Q: Which surface of the target does this nanobody cover?

A: It lies across one face of a helix, and a neighbouring loop, on a CRM domain-containing protein from Nitrosomonadaceae. The patch mixes hydrophobic side chains with glutamates. All structures and binding outcomes discussed here are computed, not measured.

Q: The target sequence is: MLEITLAHRLSLRSLAHTINPTVIVSKKGLSENIIKELDQRLRNHELIKIRVLIDDRGTREVLFTEICESLMAAPIQHVGKILIIYRPKPEETKNLAKNKFFKKRELRRTKRSFQS

The starting nanobody is: EVQLVESGGGLVQPGGSLRLSCAASGGTDSRYNPGWFRQAPGKEREFVAAIIPKVGFTAYADSVKGRFTISADNSKNTAYLQMNSLKPEDTAVYYCAKFWLLTPHDWGQGTLVTVSS

Backbone model:
């Protein structure tokens, strides 16, 4: 499973208050297909909530851990029947797209002031 | 194919202790995790404890927390359930299982634990 700092985990717990559950899981719905669905959701949304229709907390804790290990996701919080997990998008893709273009725009500011 | 062999069951007085063992052999797969379930006469099989050795995680049913401890020895492919402060309501057949996503793929034959004066 993914390791993150305590500070990062606490900030993600705070952000999770603003999101709604995106996946509902029952005992009958537990299969490799739910792992594939959760993987797809994490590719689109780095932080997701899973509602688990299983009454026993110990059983939900096992499921929480197995899901995070299978997906290489970080366990954020287990509240009631809600599991909150996090997996960042690849850093290379995310950083390359943003930082390269912002750096270029700042350098061009100096040339514009020269003509006016 | 995985074969699971439980041992350590027996008769014990209230307040006593037992240690159950579950030895796995055959084509063991690191994806599957060991756990213990139990079934008392006339009742449904219920979760007792599980361990995910790869990450050092354990979980317990509320009825056994603080009294039971699950552990694993990966070098022996064996899981253990240490049962302390046993009560008559702990009387059941205890089953070892290997499971993933709470779906059991393999079961042992069970070992009887009787807690009685």

Numbering each chain sequentially, without an antibody scheme, what touches what?

A: In the binder's CDR2, I52, K54 and F57 cover the target helix between E61 and E69. CDR1's N33 hydrogen-bonds to target E66, and framework F47 rests on target G58. CDR3 residues F99 to L102 span the helix and the target's L30 to I35 stretch.

Q: The first trial puts W100M and L102T into CDR3. What happens?

A: The variant is a far poorer predicted binder than the start. W100 lies against target I35 and hydrogen-bonds to S70, while L102 nestles among target L30, T59, V62 and L63. With the smaller replacements, no reliable pose emerges. Lost hydrophobic surface is a plausible cause, but neither mutation can be singled out.

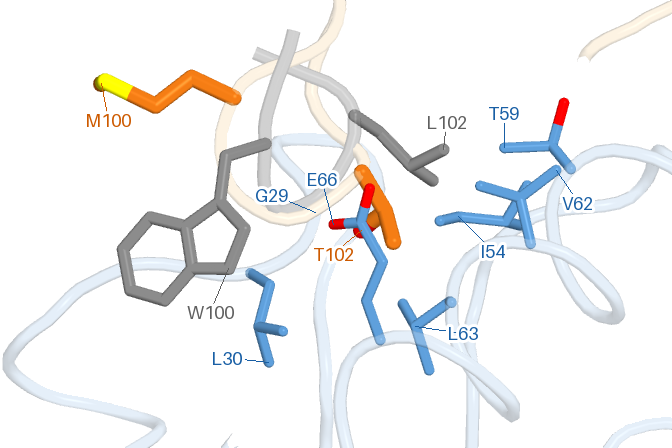
W100M and L102T near target L30, V62 and L63, with old side chains gray, new ones orange and target residues blue. Here and below, any dashes link polar atoms that lie close in one sampled model; the text follows the consensus of the predictions, so the two can differ.

Q: What about I52V in CDR2 with W100Y?

A: That pair is predicted to be damaging. Valine shortens a side chain that touches target T65 and E66, and tyrosine may not reproduce tryptophan's fit at target I35 and S70. The variant's placement is uncertain, so both explanations are tentative.

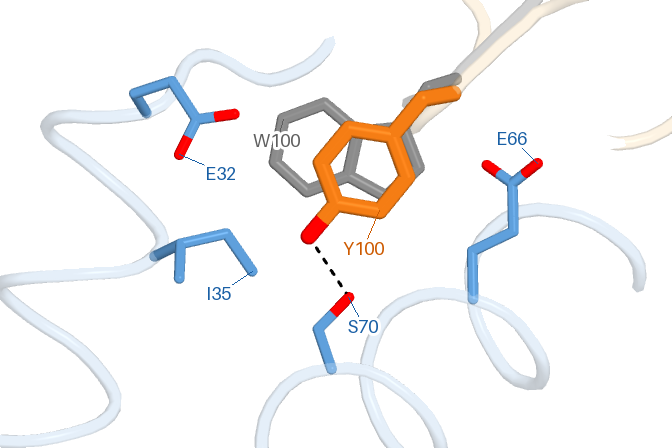
W100Y beside target E32, I35, E66 and S70.

Q: And I52F alone?

A: It gives a much poorer predicted binder, with no dependable pose. The space isoleucine occupies against target T65 and E66 may be too tight for a rigid ring.

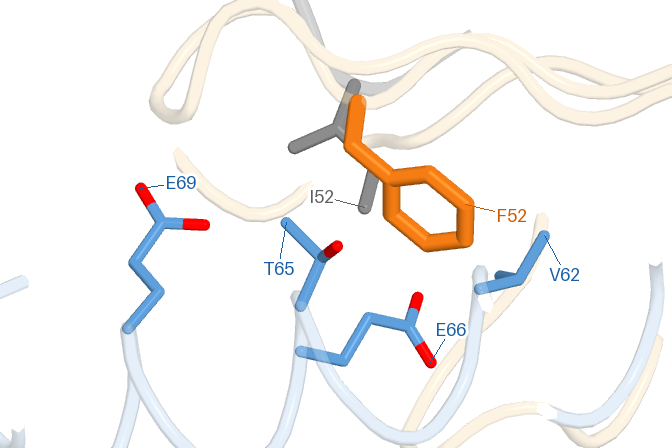
I52F, laid onto the earlier pose, near target T65 and E66.

Q: How does L102Y fare?

A: It is predicted to be very damaging, so the start remains the current lead. The new contacts are uncertain, but tyrosine presumably brings too much bulk, plus a hydroxyl, to leucine's place between target L30, V62 and L63.

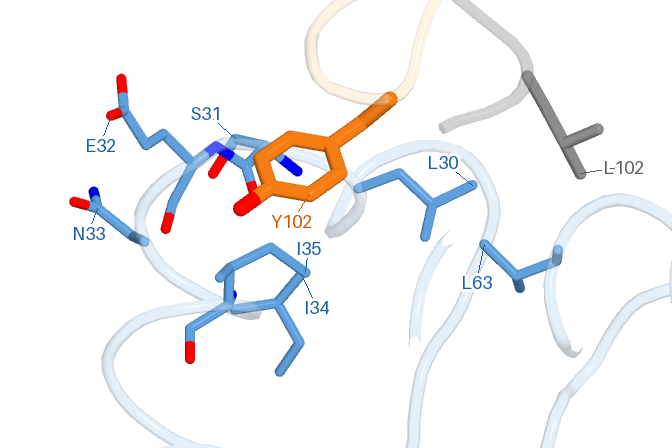
L102Y, laid onto the earlier pose, near target L30, I35 and L63.

Q: What does T103I do, one position along CDR3?

A: It is predicted to be advantageous, and this variant becomes the current lead. Threonine only grazes target L30, whereas isoleucine settles against both L30 and S31. The larger nonpolar side chain seems to suit this loop, even though binder L101 gives up its own contact with target S31.

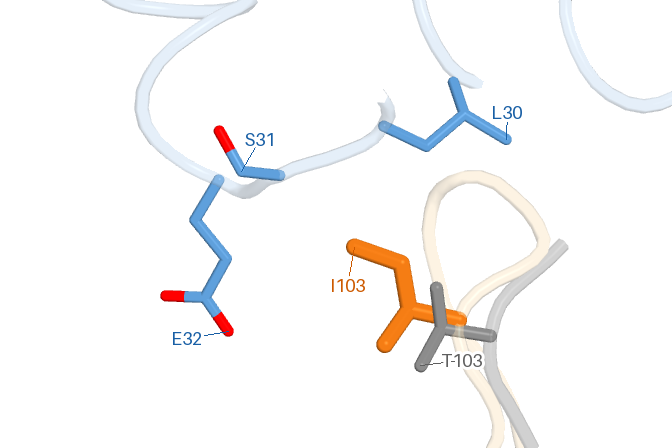
T103I beside target L30, S31 and E32.

Q: With I103 carried forward, what comes of L102G?

A: It is predicted to be tolerated, about level with the current lead, and is not kept. Leucine's hydrophobic contacts disappear, but the glycine backbone hydrogen-bonds to target E66 and the nanobody shifts. Binder F47, V55 and F99 gain contacts with target D56, E69 and T59 respectively, while binder F47, W100 and L101 leave target V62, E32 and I35. Gains and losses apparently cancel.

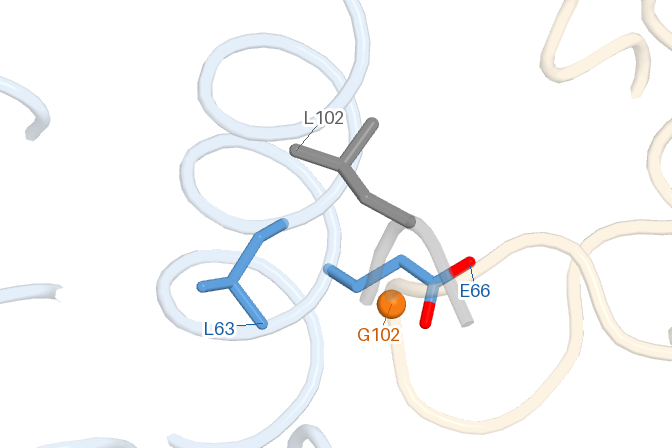
L102G near target L63 and E66, with the old binder laid onto the new pose.

Q: What about A59W in CDR2?

A: The result is a far poorer predicted binder. Alanine lightly brushes target G58, E61 and V62, and the tryptophan variant cannot be placed with confidence. Light contact need not mean spare room: this position probably sits too near the helix for a large ring.

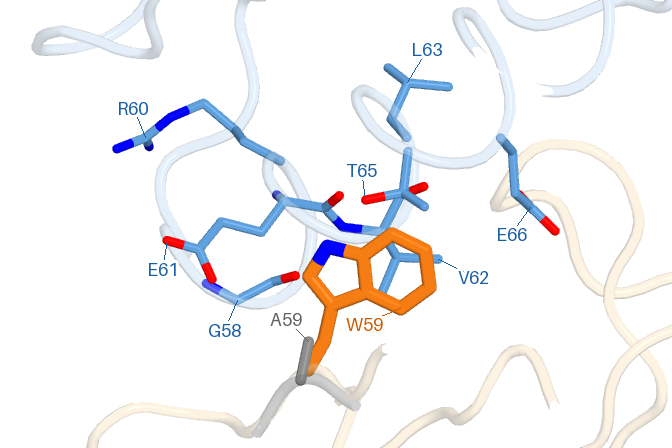
A59W, laid onto the earlier pose, near target G58, E61 and V62.

Q: The next trial combines L102G with H105R in CDR3. How does that compare?

A: It is a far better predicted binder and becomes the current lead. G102 again trades leucine's packing for a backbone bond to target E66, with the same accompanying shift in contacts. Where histidine only skims target E32, arginine hydrogen-bonds to the backbone of target K28. Since L102G alone changes little, the gain points to R105, whose long side chain may secure the shifted pose. Whether it helps without G102 is untested.

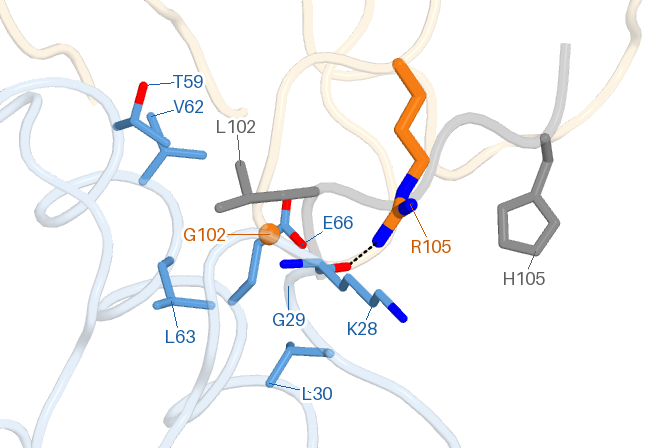
L102G and H105R with target K28, L30, V62 and E66.

Q: On that background, what do I52H and V55S do in CDR2?

A: Together they are predicted to be highly damaging. Histidine keeps isoleucine's contact with target T65 and adds E69, but serine hardly reaches E69, where valine rests. Binder G102 also loses its bond to target E66. The more polar pair may seat the nanobody less well, though their effects cannot be separated.

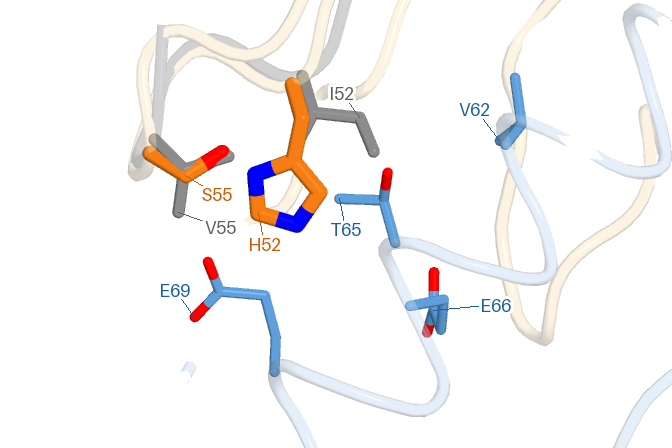
I52H and V55S beside target T65, E66 and E69.

Q: And P104L in CDR3?

A: This is a much poorer predicted binder. Proline only just meets target T59, and leucine finds no lasting partner. Binder R105 loses its bond to target K28, although binder K54 gains a salt bridge to target E69 and binder L101 gains contacts with target I35 and E66. Proline's rigidity may be what aims the neighbouring arginine.

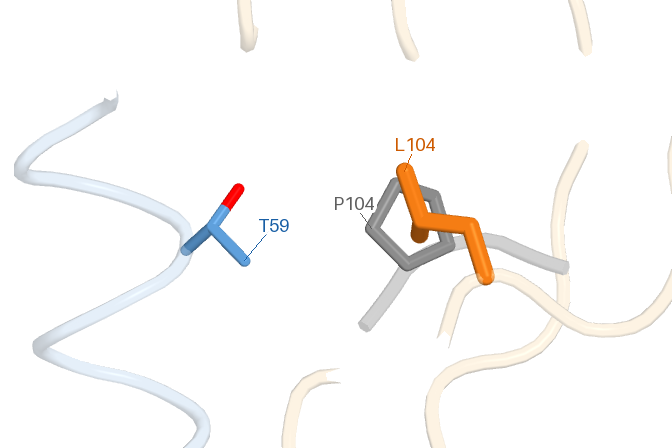
P104L near target T59.

Q: How about V55H with L101Q?

A: The combination is predicted to be damaging. H55 still lies against target E69, and Q101 keeps both the packing and the backbone-to-backbone hydrogen bond that L101 makes with target L30. The contacts do not explain the decline.

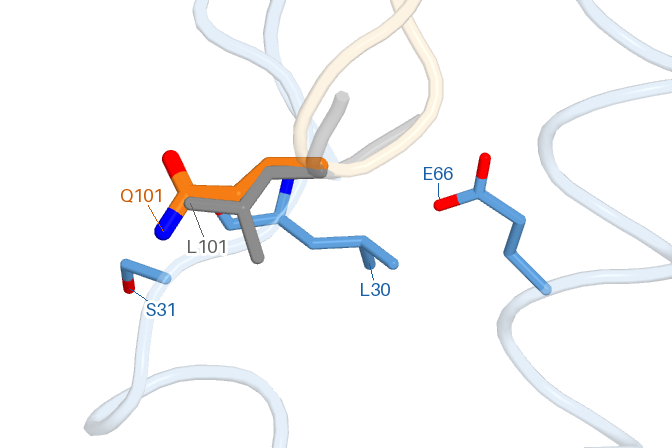
L101Q beside target L30, S31 and E66.

Q: What does F57L do in CDR2?

A: It makes a poorer predicted binder. Phenylalanine spreads over target E61, V62 and T65, while leucine reaches only T65. Binder I52 picks up target V62, and the L101 backbone bonds to target E66, but these apparently cannot replace a broad ring lying across the helix.

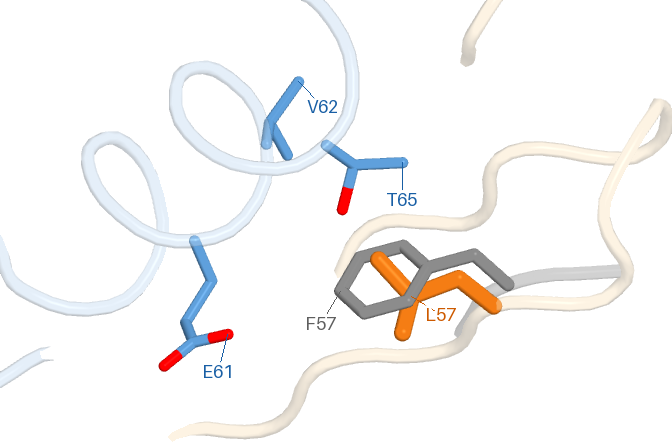
F57L against target E61, V62 and T65.

Q: Back in CDR3, what about L101V?

A: That is predicted to be severely damaging, and no trustworthy pose results. Leucine holds target L30 through both backbone and side chain. Valine branches right beside the backbone, which might hinder that close pairing despite its similar hydrophobic character.

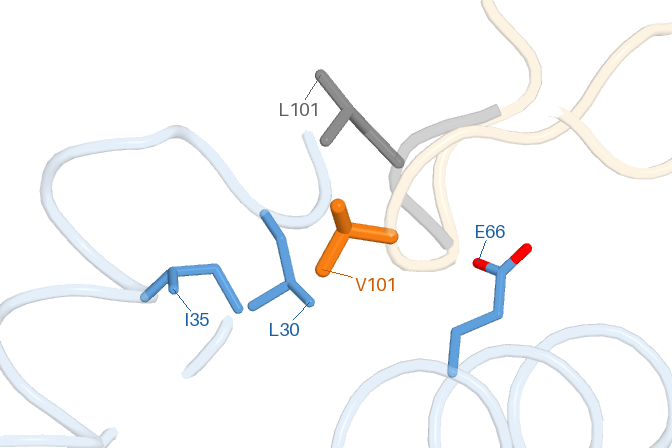
L101V near target L30, I35 and E66.

Q: And L101G, removing the side chain?

A: Glycine gives a poorer predicted binder than the current lead. The backbone bond to target L30 survives and another forms to target E66, but the packing against L30 is gone. That suggests the side chain contributes too, although added flexibility could also be a cost.

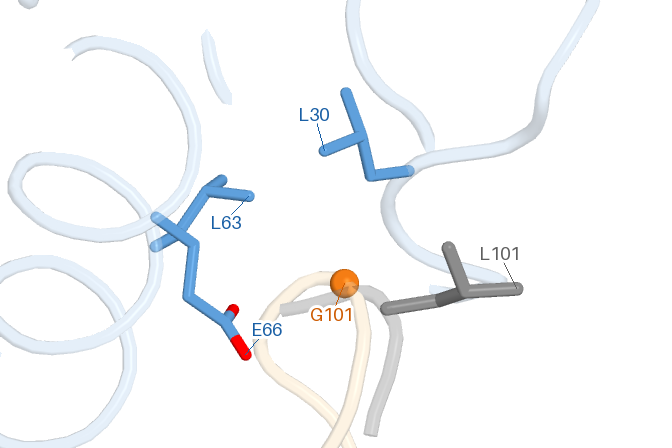
L101G near target L30, L63 and E66.

Q: What happens with D29S in CDR1?

A: It is predicted to be tolerated, with essentially no change, and is not carried forward. Neither aspartate nor serine makes a persistent contact with the target, which probably explains why removing the charge matters so little.

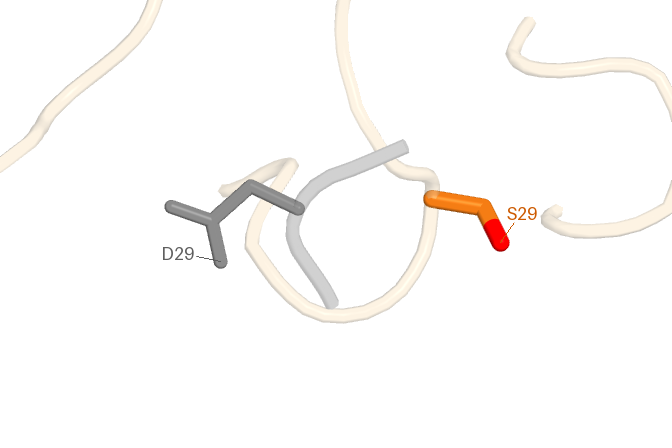
D29S, with the old binder laid onto the new pose and no target residue close enough to draw.

Q: How does L101F compare?

A: It is an equally good predicted binder, more or less, so the current lead stays. Phenylalanine preserves both interactions with target L30 and extends to target S31 and I35. There appears to be room for a ring, but the wider contact brings no clear benefit.

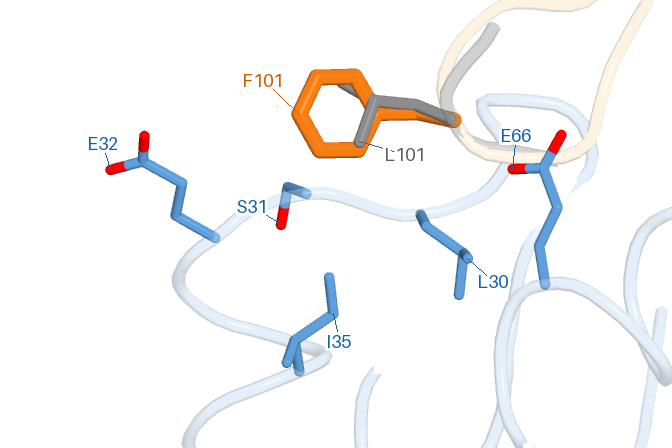
L101F beside target L30, S31 and I35.

Q: What about L101K together with G102R?

A: They are predicted to be very damaging. L101 and G102 bond through their backbones to target L30 and E66, and the variant has no convincing pose. Positive charges might seem suited to E66, but two long, charged side chains probably fit badly beside the target's hydrophobic L30 and L63. Either mutation, or both, could be responsible.

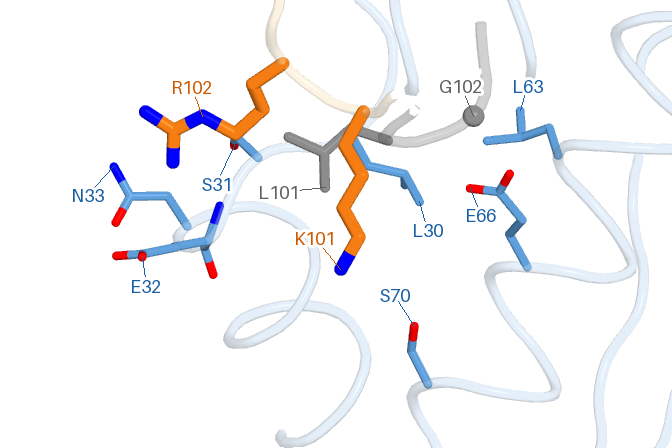
L101K and G102R, laid onto the earlier pose, near target L30, L63 and E66.

Q: And F57Q in CDR2 with F99Y in CDR3?

A: A far poorer predicted binder results. Glutamine exchanges the ring's packing on target E61, V62 and T65 for a hydrogen bond to T65. Tyrosine retains F99's contacts with target T59 and V62 and adds a hydrogen bond to T59. Binder I52, K54 and L101 also gain interactions with target V62, E69 and E66 respectively. Losing the ring at 57 may outweigh all this, as F57L suggests, but F99Y's own effect is unknown.

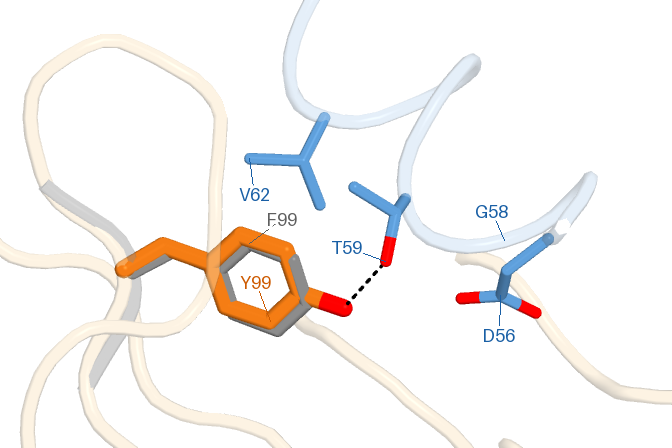
F99Y near target T59 and V62, with the old binder laid onto the new pose.

Q: Which design comes out best overall?

A: The one carrying L102G, T103I and H105R. It is a far better predicted binder than the start, and its interface is modelled with confidence.

Its sequence is: EVQLVESGGGLVQPGGSLRLSCAASGGTDSRYNPGWFRQAPGKEREFVAAIIPKVGFTAYADSVKGRFTISADNSKNTAYLQMNSLKPEDTAVYYCAKFWLGIPRDWGQGTLVTVSS

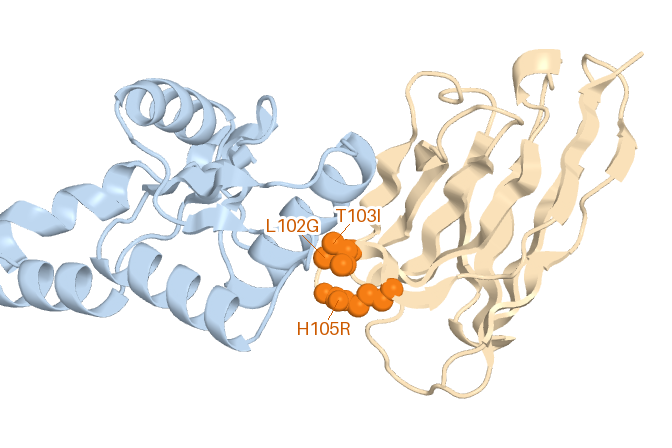
The whole final complex, with the target pale blue, the binder pale orange and side chains that differ from the start as orange spheres.

Q: What does this target want from a binder?

A: Along the target helix, the predictions favor nonpolar cover. An aromatic ring at binder position 57 spans target E61, V62 and T65, while binder F99 covers target T59 and V62 and binder F47 meets target D56 and G58. The binder's compact I52 and V55 rest on target T65 and E69. Target E66 takes hydrogen bonds from binder N33 and the G102 backbone.

At the target loop, they favor leucine or phenylalanine at binder position 101, with its backbone paired to target L30, and isoleucine at 103, which ends up against target K28 and G29. Arginine at 105, in the company of glycine at 102, reaches the target K28 backbone, probably helped by proline at 104.

They disfavor large rings at binder positions 52, 59 and 102, valine or glycine at 101, paired positive charges at 101 and 102, and the loss of F57 or P104. Extra hydrogen bonds or salt bridges do not reliably make a better predicted binder when the helix cover or the hold on the loop is given up.